Student: What is the target, and where is the site?

Tutor: It is a bacterial HEPN domain-containing protein. The site is a mostly helical surface with adjoining loops, mixing tyrosines, aliphatic side chains and charged residues.

Student: Here is the target sequence: MWLLMNNREKYEYWLDIAEYDLETARANYGSNRYLYVVFMCQQAVEKIVKGLHVLYIGEEADRTHNIARVFNKIFNKEENSKIIIDKEFDNKAKEYMDFFGELLYYYIAERYPSYKEKLSTVISKDKAKSVLDKSEEVFVWLKSLSQYKG

And the starting binder, a nanobody: EVQLLESGGGEVQPGGSLRLSCAASGFTLSDGINSWYRQAPGKQREWVSTIIYKSLTVYAESVKGRFTISRDNAKNTLYLQMSSLRAEDTAVYYCATFRLDDNEPDDKLKTYWGQGTLVTVKP

A model of the two together, with the target as the first chain:
Amino acid sequence: MWLLMNNREKYEYWLDIAEYDLETARANYGSNRYLYVVFMCQQAVEKIVKGLHVLYIGEEADRTHNIARVFNKIFNKEENSKIIIDKEFDNKAKEYMDFFGELLYYYIAERYPSYKEKLSTVISKDKAKSVLDKSEEVFVWLKSLSQYKG
Amino acid sequence: EVQLLESGGGEVQPGGSLRLSCAASGFTLSDGINSWYRQAPGKQREWVSTIIYKSLTVYAESVKGRFTISRDNAKNTLYLQMSSLRAEDTAVYYCATFRLDDNEPDDKLKTYWGQGTLVTVKP
């Protein structure tokens, strides 16, 4: 099945599973599971960026969880950035690259019990909401980037 | 190559203050989880403080309220501001960074340690 899909279809598959993760983040917020809000946000953003990699590059992204690195591989290529008709692309990319860095911390902490415990002491309801809101904003923007490539 | 270099250790009287620095090269500190550890003579290395991302800071109970961890991203340097020092704070202080190894496919954590800086609080 996968080998028969074109790049747009593969992107839509990545988008579908990314949307599921974002919905899971919302559910965790509603059930006061704030640590898992930030973990699921990391997963959602990583997946849509990997979907964009397939769409723009035509290949699966590396198995890294460093979202910023995957994003840069796509948009450091001039041919990909010049088809973007968003006058604020450079500003948004710079801002959201910083957020991708934050999400990497949540991935690292989730995988290692000592850091997961430390993180749990500082992820409040307000922090989880802030991360969720930013993830929603970033996700909408990332999704919009799919419109510039057939 | 990742390198961490601590400085700022020395001798101080009880109740005094010191600021430790840890300069990083070969990587960006803000891409990882940064910590201070210490090892007193004859004791096991113990965790002191961790900074996660920009400002999510955590402290060992024994230093809470007296030590402050911070990071200057422009200088790529981690700090430990120590105040109200006590004899039991005498130790070699190490900075450490925990990050994904960009050269490994399975997201392995790689730990980089500095060489340490000696802090001596006179009895």

How should I read the results?

Tutor: The structures and binding effects are a model's predictions, presumably reasonable guesses, and none is measured. Numbering runs sequentially along each chain, without an antibody scheme. Each round is compared with the parent sequence, the best design so far. The starting nanobody has no reliable placement on the target.

Student: Do p.Ile52Asp in CDR2 and p.Pro105Gly in CDR3 weaken the interaction?

Tutor: Yes, they are predicted to weaken it. Neither design docks convincingly, so contacts cannot say why. Trading a hydrophobic side chain for a charge, or loosening CDR3, might contribute.

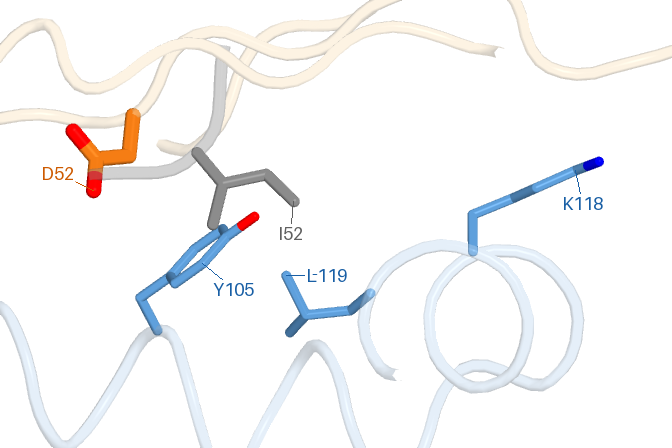
The binder's p.Ile52Asp, with the old side chain gray, the new one orange, and target Tyr105, Lys118 and Leu119 blue. In every panel, a dashed line is a polar contact in that particular model; the text follows the consensus of the predictions, so the two can differ.

Student: Is binding better after p.Thr57Ile in CDR2 with p.Asp102Leu and p.Asp107Ile in CDR3, or not?

Tutor: Not. It's predicted to be worse. Three polar side chains become greasy, the placement stays uncertain, and no single substitution can be blamed.

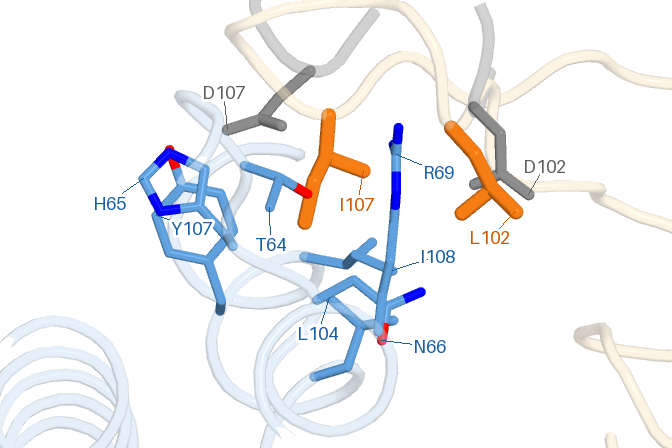
The binder's p.Asp107Ile and p.Asp102Leu, with target residues including Thr64, Arg69 and Leu104.

Student: Can I order p.Asp31Tyr in CDR1 with p.Thr50Arg and p.Ile52Gly in CDR2 without worrying about losing binding?

Tutor: No, predicted binding drops. Two positions gain bulk and another loses its side chain, but there is no dependable interface to interpret.

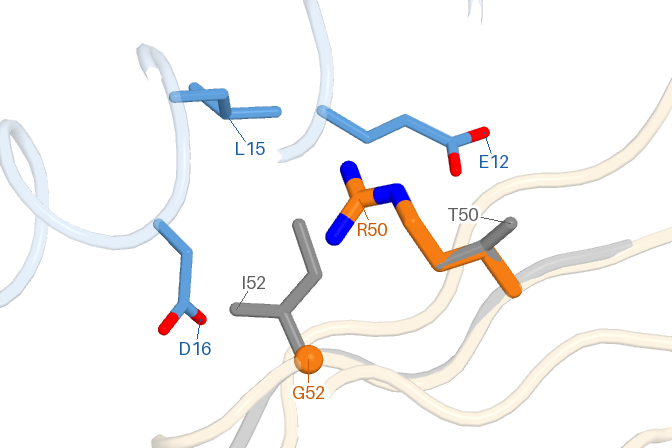
The binder's p.Thr50Arg and p.Ile52Gly, with target Glu12, Leu15 and Asp16 and the parent overlaid on the new pose.

Student: Any binding benefit from p.Ile52Asp and p.Pro105Gly if p.Phe98His in CDR3 joins them?

Tutor: None. The set is a predicted liability. A smaller, more polar ring does not rescue the earlier pair, and docking remains unresolved.

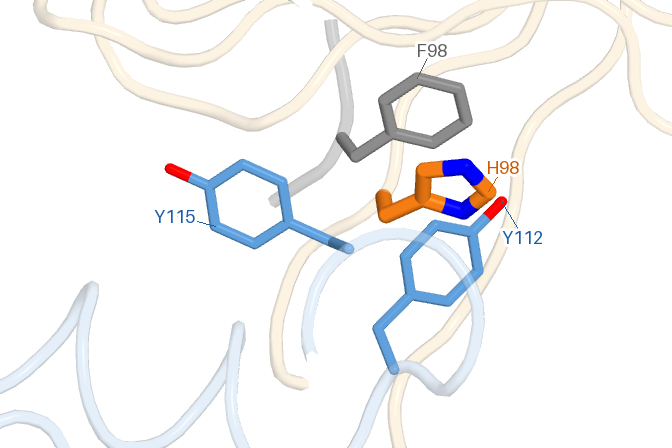
The binder's p.Phe98His, with target Tyr112 and Tyr115.

Student: Is complex formation favoured or disfavoured by p.Gly32Leu, p.Tyr53Asn and p.Leu100Met, one in each CDR?

Tutor: Neither; predicted formation is about the same, and the parent sequence stays. Without a settled pose, I cannot tell harmless substitutions from ones that cancel out.

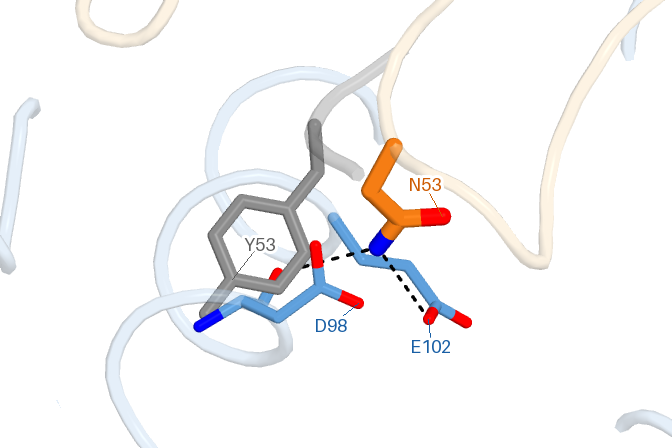
The binder's p.Tyr53Asn, with target Asp98 and Glu102 and the parent overlaid on the new pose.

Student: Does p.Thr50Asp weaken the interaction?

Tutor: No, the modelled interaction is essentially unaffected. A pose does emerge, in which binder Asp50 hydrogen-bonds to and rests against target Tyr105 and forms a salt bridge with target Lys118. The cost of stripping water from a carboxylate may offset those contacts. It is not carried forward.

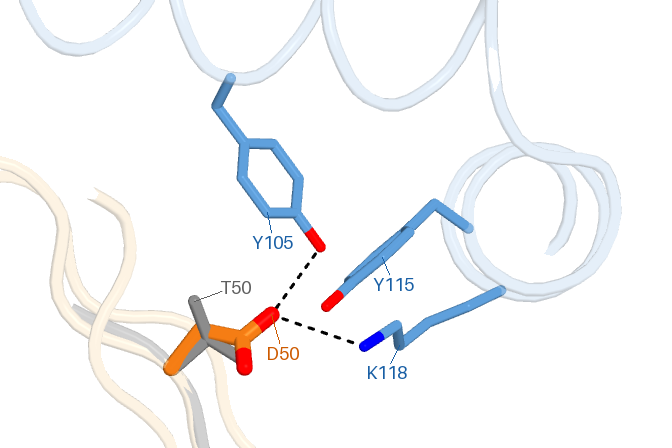
The binder's p.Thr50Asp, with target Tyr105, Tyr115 and Lys118 and the parent overlaid on the new pose.

Student: Is binding better after p.Tyr53Arg in CDR2, or not?

Tutor: It's worse in the prediction. An aromatic ring may suit this position better than a flexible cation, though neither design offers trustworthy contacts.

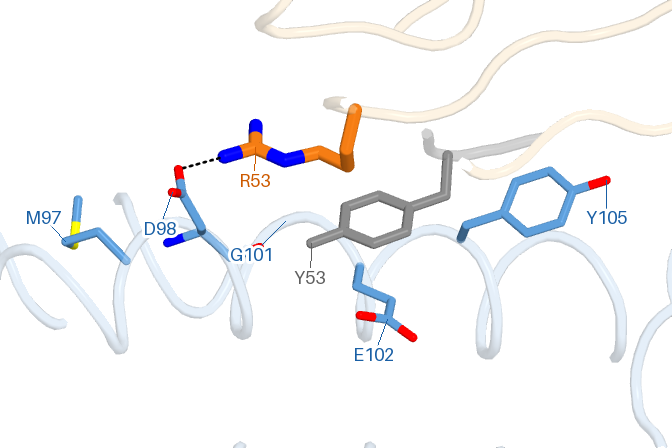
The binder's p.Tyr53Arg, with target residues including Asp98, Glu102 and Tyr105.

Student: Can I order p.Gly32Lys in CDR1 without losing binding?

Tutor: No, binding is expected to drop. Leucine here was part of a neutral set, so bulk alone is a doubtful explanation. Charge might matter, but the placement is too uncertain to tell.

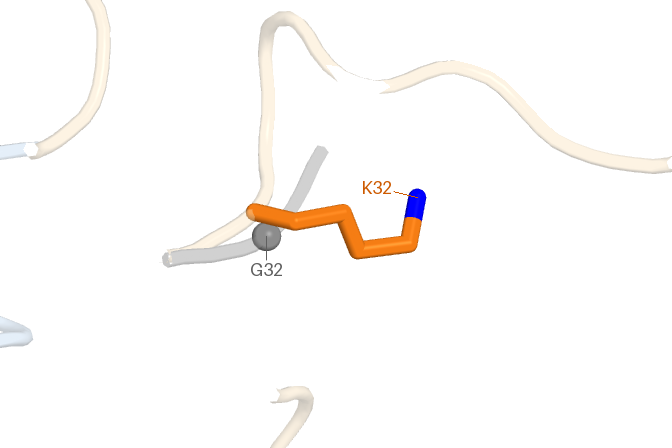
The binder's p.Gly32Lys, with the parent overlaid on the new pose and no target residue near enough to draw.

Student: Any benefit from p.Ser30Lys and p.Asp31Ser in CDR1 with p.Ile52Asp?

Tutor: None; predicted binding suffers, again without a clear pose. Every set containing Asp52 has fared worse, although it has never appeared alone.

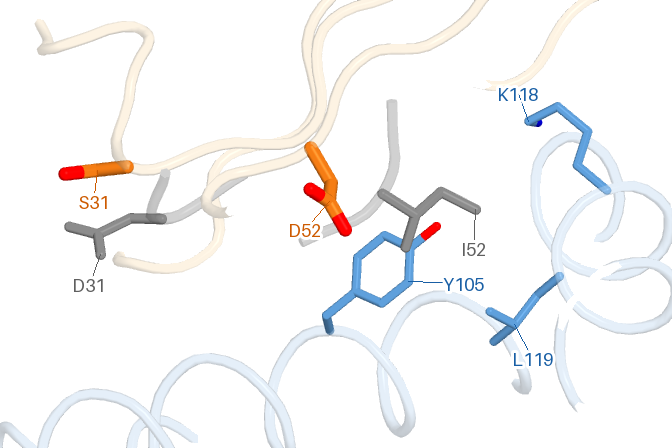
The binder's p.Ile52Asp and p.Asp31Ser, with target Tyr105, Lys118 and Leu119.

Student: Is complex formation favoured or disfavoured by p.Asp106Trp in CDR3?

Tutor: Disfavoured, the model suggests. Tryptophan offers a broad surface to bury, but no credible pose shows it finding a home.

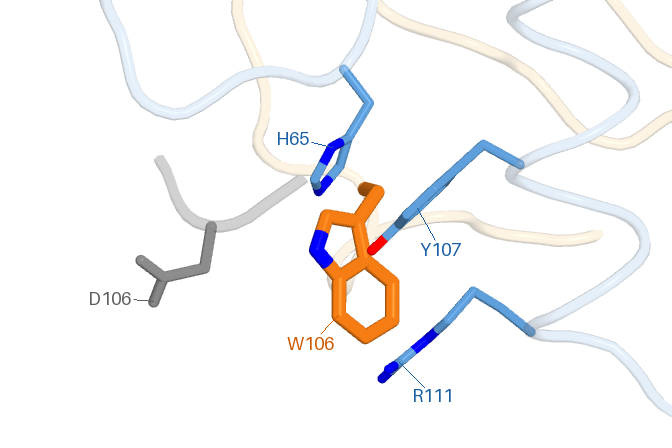
The binder's p.Asp106Trp, with target His65, Tyr107 and Arg111 and the parent overlaid on the new pose.

Student: Does p.Tyr53Arg paired with p.Pro105Ala weaken the interaction?

Tutor: Yes, it weakens the predicted interaction, as Arg53 does alone. Replacing the rigid proline brings no rescue, and the contacts remain unknown.

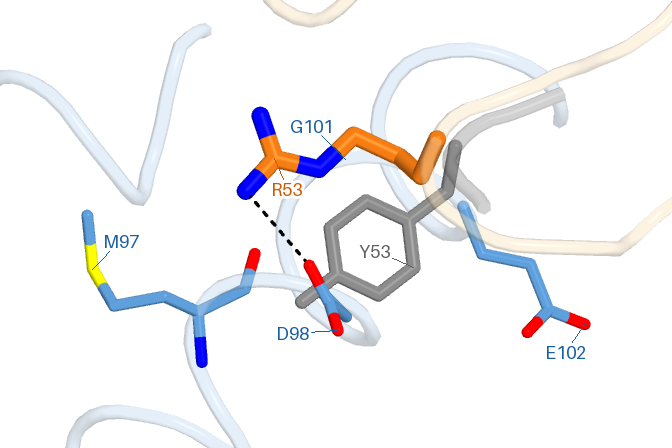
The binder's p.Tyr53Arg, with target Met97, Asp98, Gly101 and Glu102 and the parent overlaid on the new pose.

Student: Is binding better after p.Asp102Glu in CDR3, or not?

Tutor: Better, yes, by prediction, and this becomes the parent sequence. The nanobody now takes a defined position. Yet its Glu102, with the same charge and one more methylene, makes no lasting target contact, so contacts do not explain the gain.

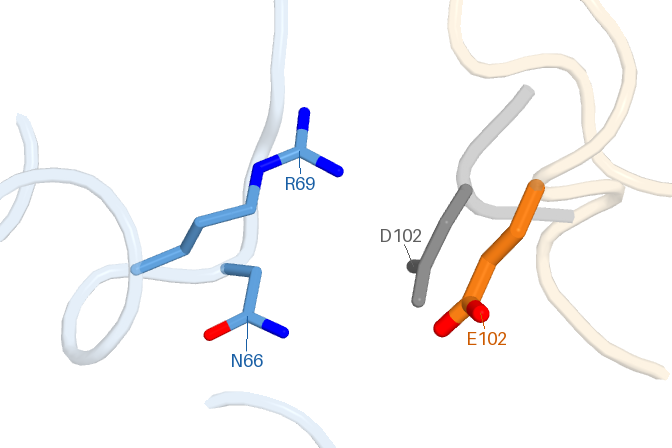
The binder's p.Asp102Glu, with target Asn66 and Arg69.

Student: Can I order p.Asp31Ile with p.Leu100Phe without losing binding?

Tutor: No, modelled binding drops. In the parent sequence, binder Asp31 grazes target Tyr105 and Ile108, and binder Leu100 just reaches target Leu104. Larger hydrophobic groups might seem a way to build on that, but the defined pose is lost. Perhaps one or both lack room.

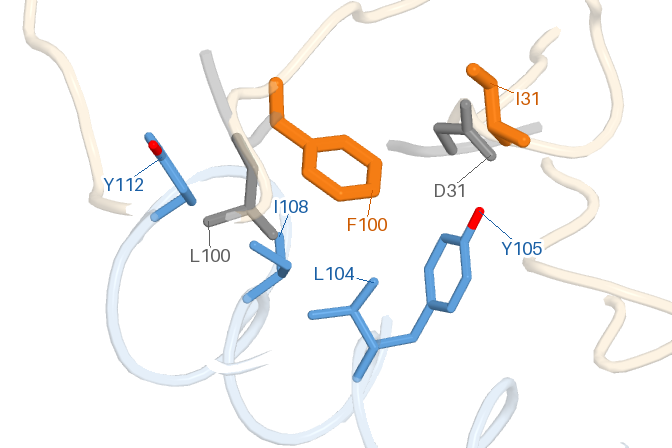
The binder's p.Leu100Phe and p.Asp31Ile, with target Leu104, Tyr105, Ile108 and Tyr112.

Student: Any binding benefit from p.Ile52Tyr with p.Glu102Phe?

Tutor: Yes, a large predicted benefit, and both enter the parent sequence. Binder Ile52 lies against target Tyr105, Leu119 and Val122. Tyr52 instead presses on target Tyr115 and Leu119 and hydrogen-bonds to their backbone, combining ring packing with a hydroxyl that isoleucine lacks.

Elsewhere, binder Ser35 and Tyr37 switch their hydrogen bonds from target Tyr112 to Tyr115, which binder Ile33 now also contacts, while binder Phe98 leaves target Arg111. Binder Phe102, like the glutamate before it, has no consistent partner. Tyr52 thus seems the likelier cause, but this round does not isolate it.

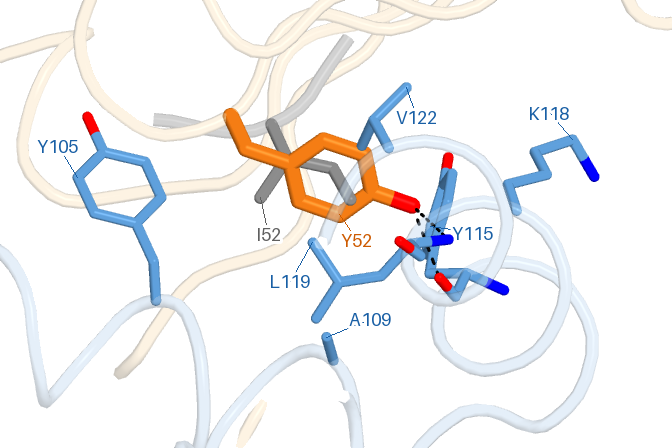
The binder's p.Ile52Tyr, with target residues including Tyr105, Tyr115, Leu119 and Val122.

Student: Is complex formation favoured or disfavoured by p.Asp31Gly, p.Phe98Val and p.Glu104Asp?

Tutor: Strongly favoured in the prediction, and all three are carried forward. Their own partners are unchanged: binder position 31 still brushes target Leu104, Tyr105 and Ile108, position 98 still nestles against target Ile108, Tyr112 and Tyr115, and position 104 in CDR3 still has no stable contact. However, binder Leu56 gains packing with target Lys127, and binder Thr111 gains a hydrogen bond to target Tyr112. Smaller side chains may let the whole nanobody seat better.

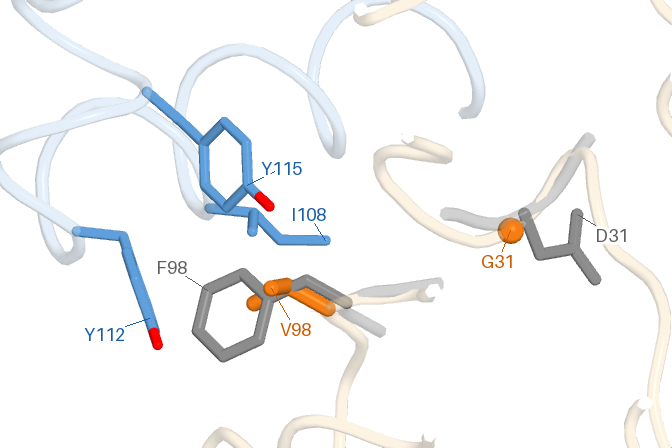
The binder's p.Phe98Val and p.Asp31Gly, with target Ile108, Tyr112 and Tyr115.

Student: Do p.Tyr52Ile, p.Val98Phe and p.Asp104Glu weaken the interaction?

Tutor: Yes, the predicted interaction weakens greatly, so the parent sequence stays. These reversions remove the hydroxyl that reaches the target backbone and restore bulk at binder position 98, and the pose becomes unreliable. The binder's Gly31 and Phe102 are apparently not enough by themselves.

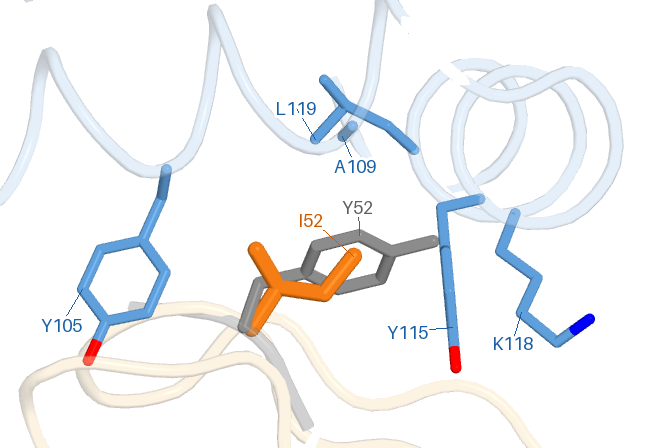
The binder's p.Tyr52Ile, with target residues including Tyr115, Lys118 and Leu119.

Student: Is binding better after p.Val58Glu in CDR2 with p.Val98Met, or not?

Tutor: Not. It's predicted to be far worse. Binder Val58 sits against target Lys118 and Val122, and binder Val98 against target Ile108, Tyr112 and Tyr115; the variant has no dependable placement. Glutamate could in principle pair with the lysine, but a charge beside Val122, or a longer chain among the tyrosines, may spoil the fit.

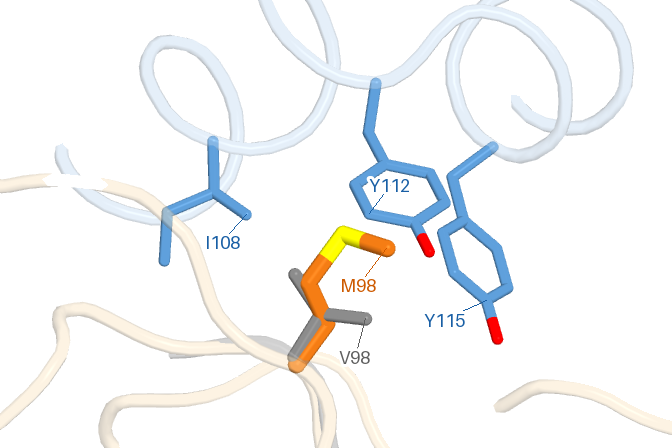
The binder's p.Val98Met, with target Ile108, Tyr112 and Tyr115 and the variant overlaid on the parent's pose.

Student: Which design is best overall?

Tutor: The one carrying p.Asp31Gly, p.Ile52Tyr, p.Phe98Val, p.Asp102Phe and p.Glu104Asp. It is predicted to bind far better than the start, with a confidently modelled interface.

Its sequence is: EVQLLESGGGEVQPGGSLRLSCAASGFTLSGGINSWYRQAPGKQREWVSTIYYKSLTVYAESVKGRFTISRDNAKNTLYLQMSSLRAEDTAVYYCATVRLDFNDPDDKLKTYWGQGTLVTVKP

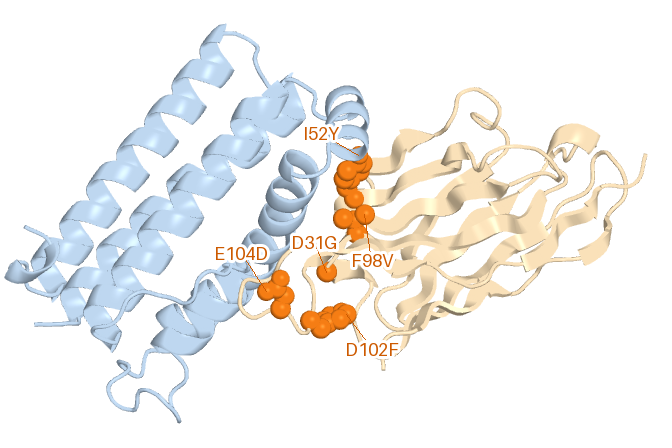
The whole final complex, with the target pale blue, the binder pale orange and side chains that differ from the start as orange spheres.

Student: So what does this target want from a binder?

Tutor: The predictions favour surrounding target Tyr115 with packing and hydroxyl groups. Binder Ile33 and Thr50 lie against it, Ser35 and framework Tyr37 hydrogen-bond to it, and Tyr52 does both, bonding to its backbone.

Around that centre they favour modest aliphatic side chains: binder Val98 against target Ile108, Tyr112 and Tyr115, binder Leu56 and Val58 against target Val122, binder Leu100 against target Leu104, and binder Leu109 against target Ile108 and Arg111. Framework Trp47 adds packing with target Lys118.

Polar contacts complete the interface. The binder's Ser30 backbone and Arg71 hydrogen-bond to target Tyr105, binder Tyr53 to target Asp98, and binder Thr111 to target Tyr112. Binder Asp107 hydrogen-bonds to target Thr64 and forms a salt bridge with target Arg69.

In the binder, the predictions argue against Lys32, Arg53 and Trp106, each unfavourable alone in the starting design. With less certainty, because they come in combinations, they also discourage acids at 52 or 58 and extra bulk at 31, 98 or 100.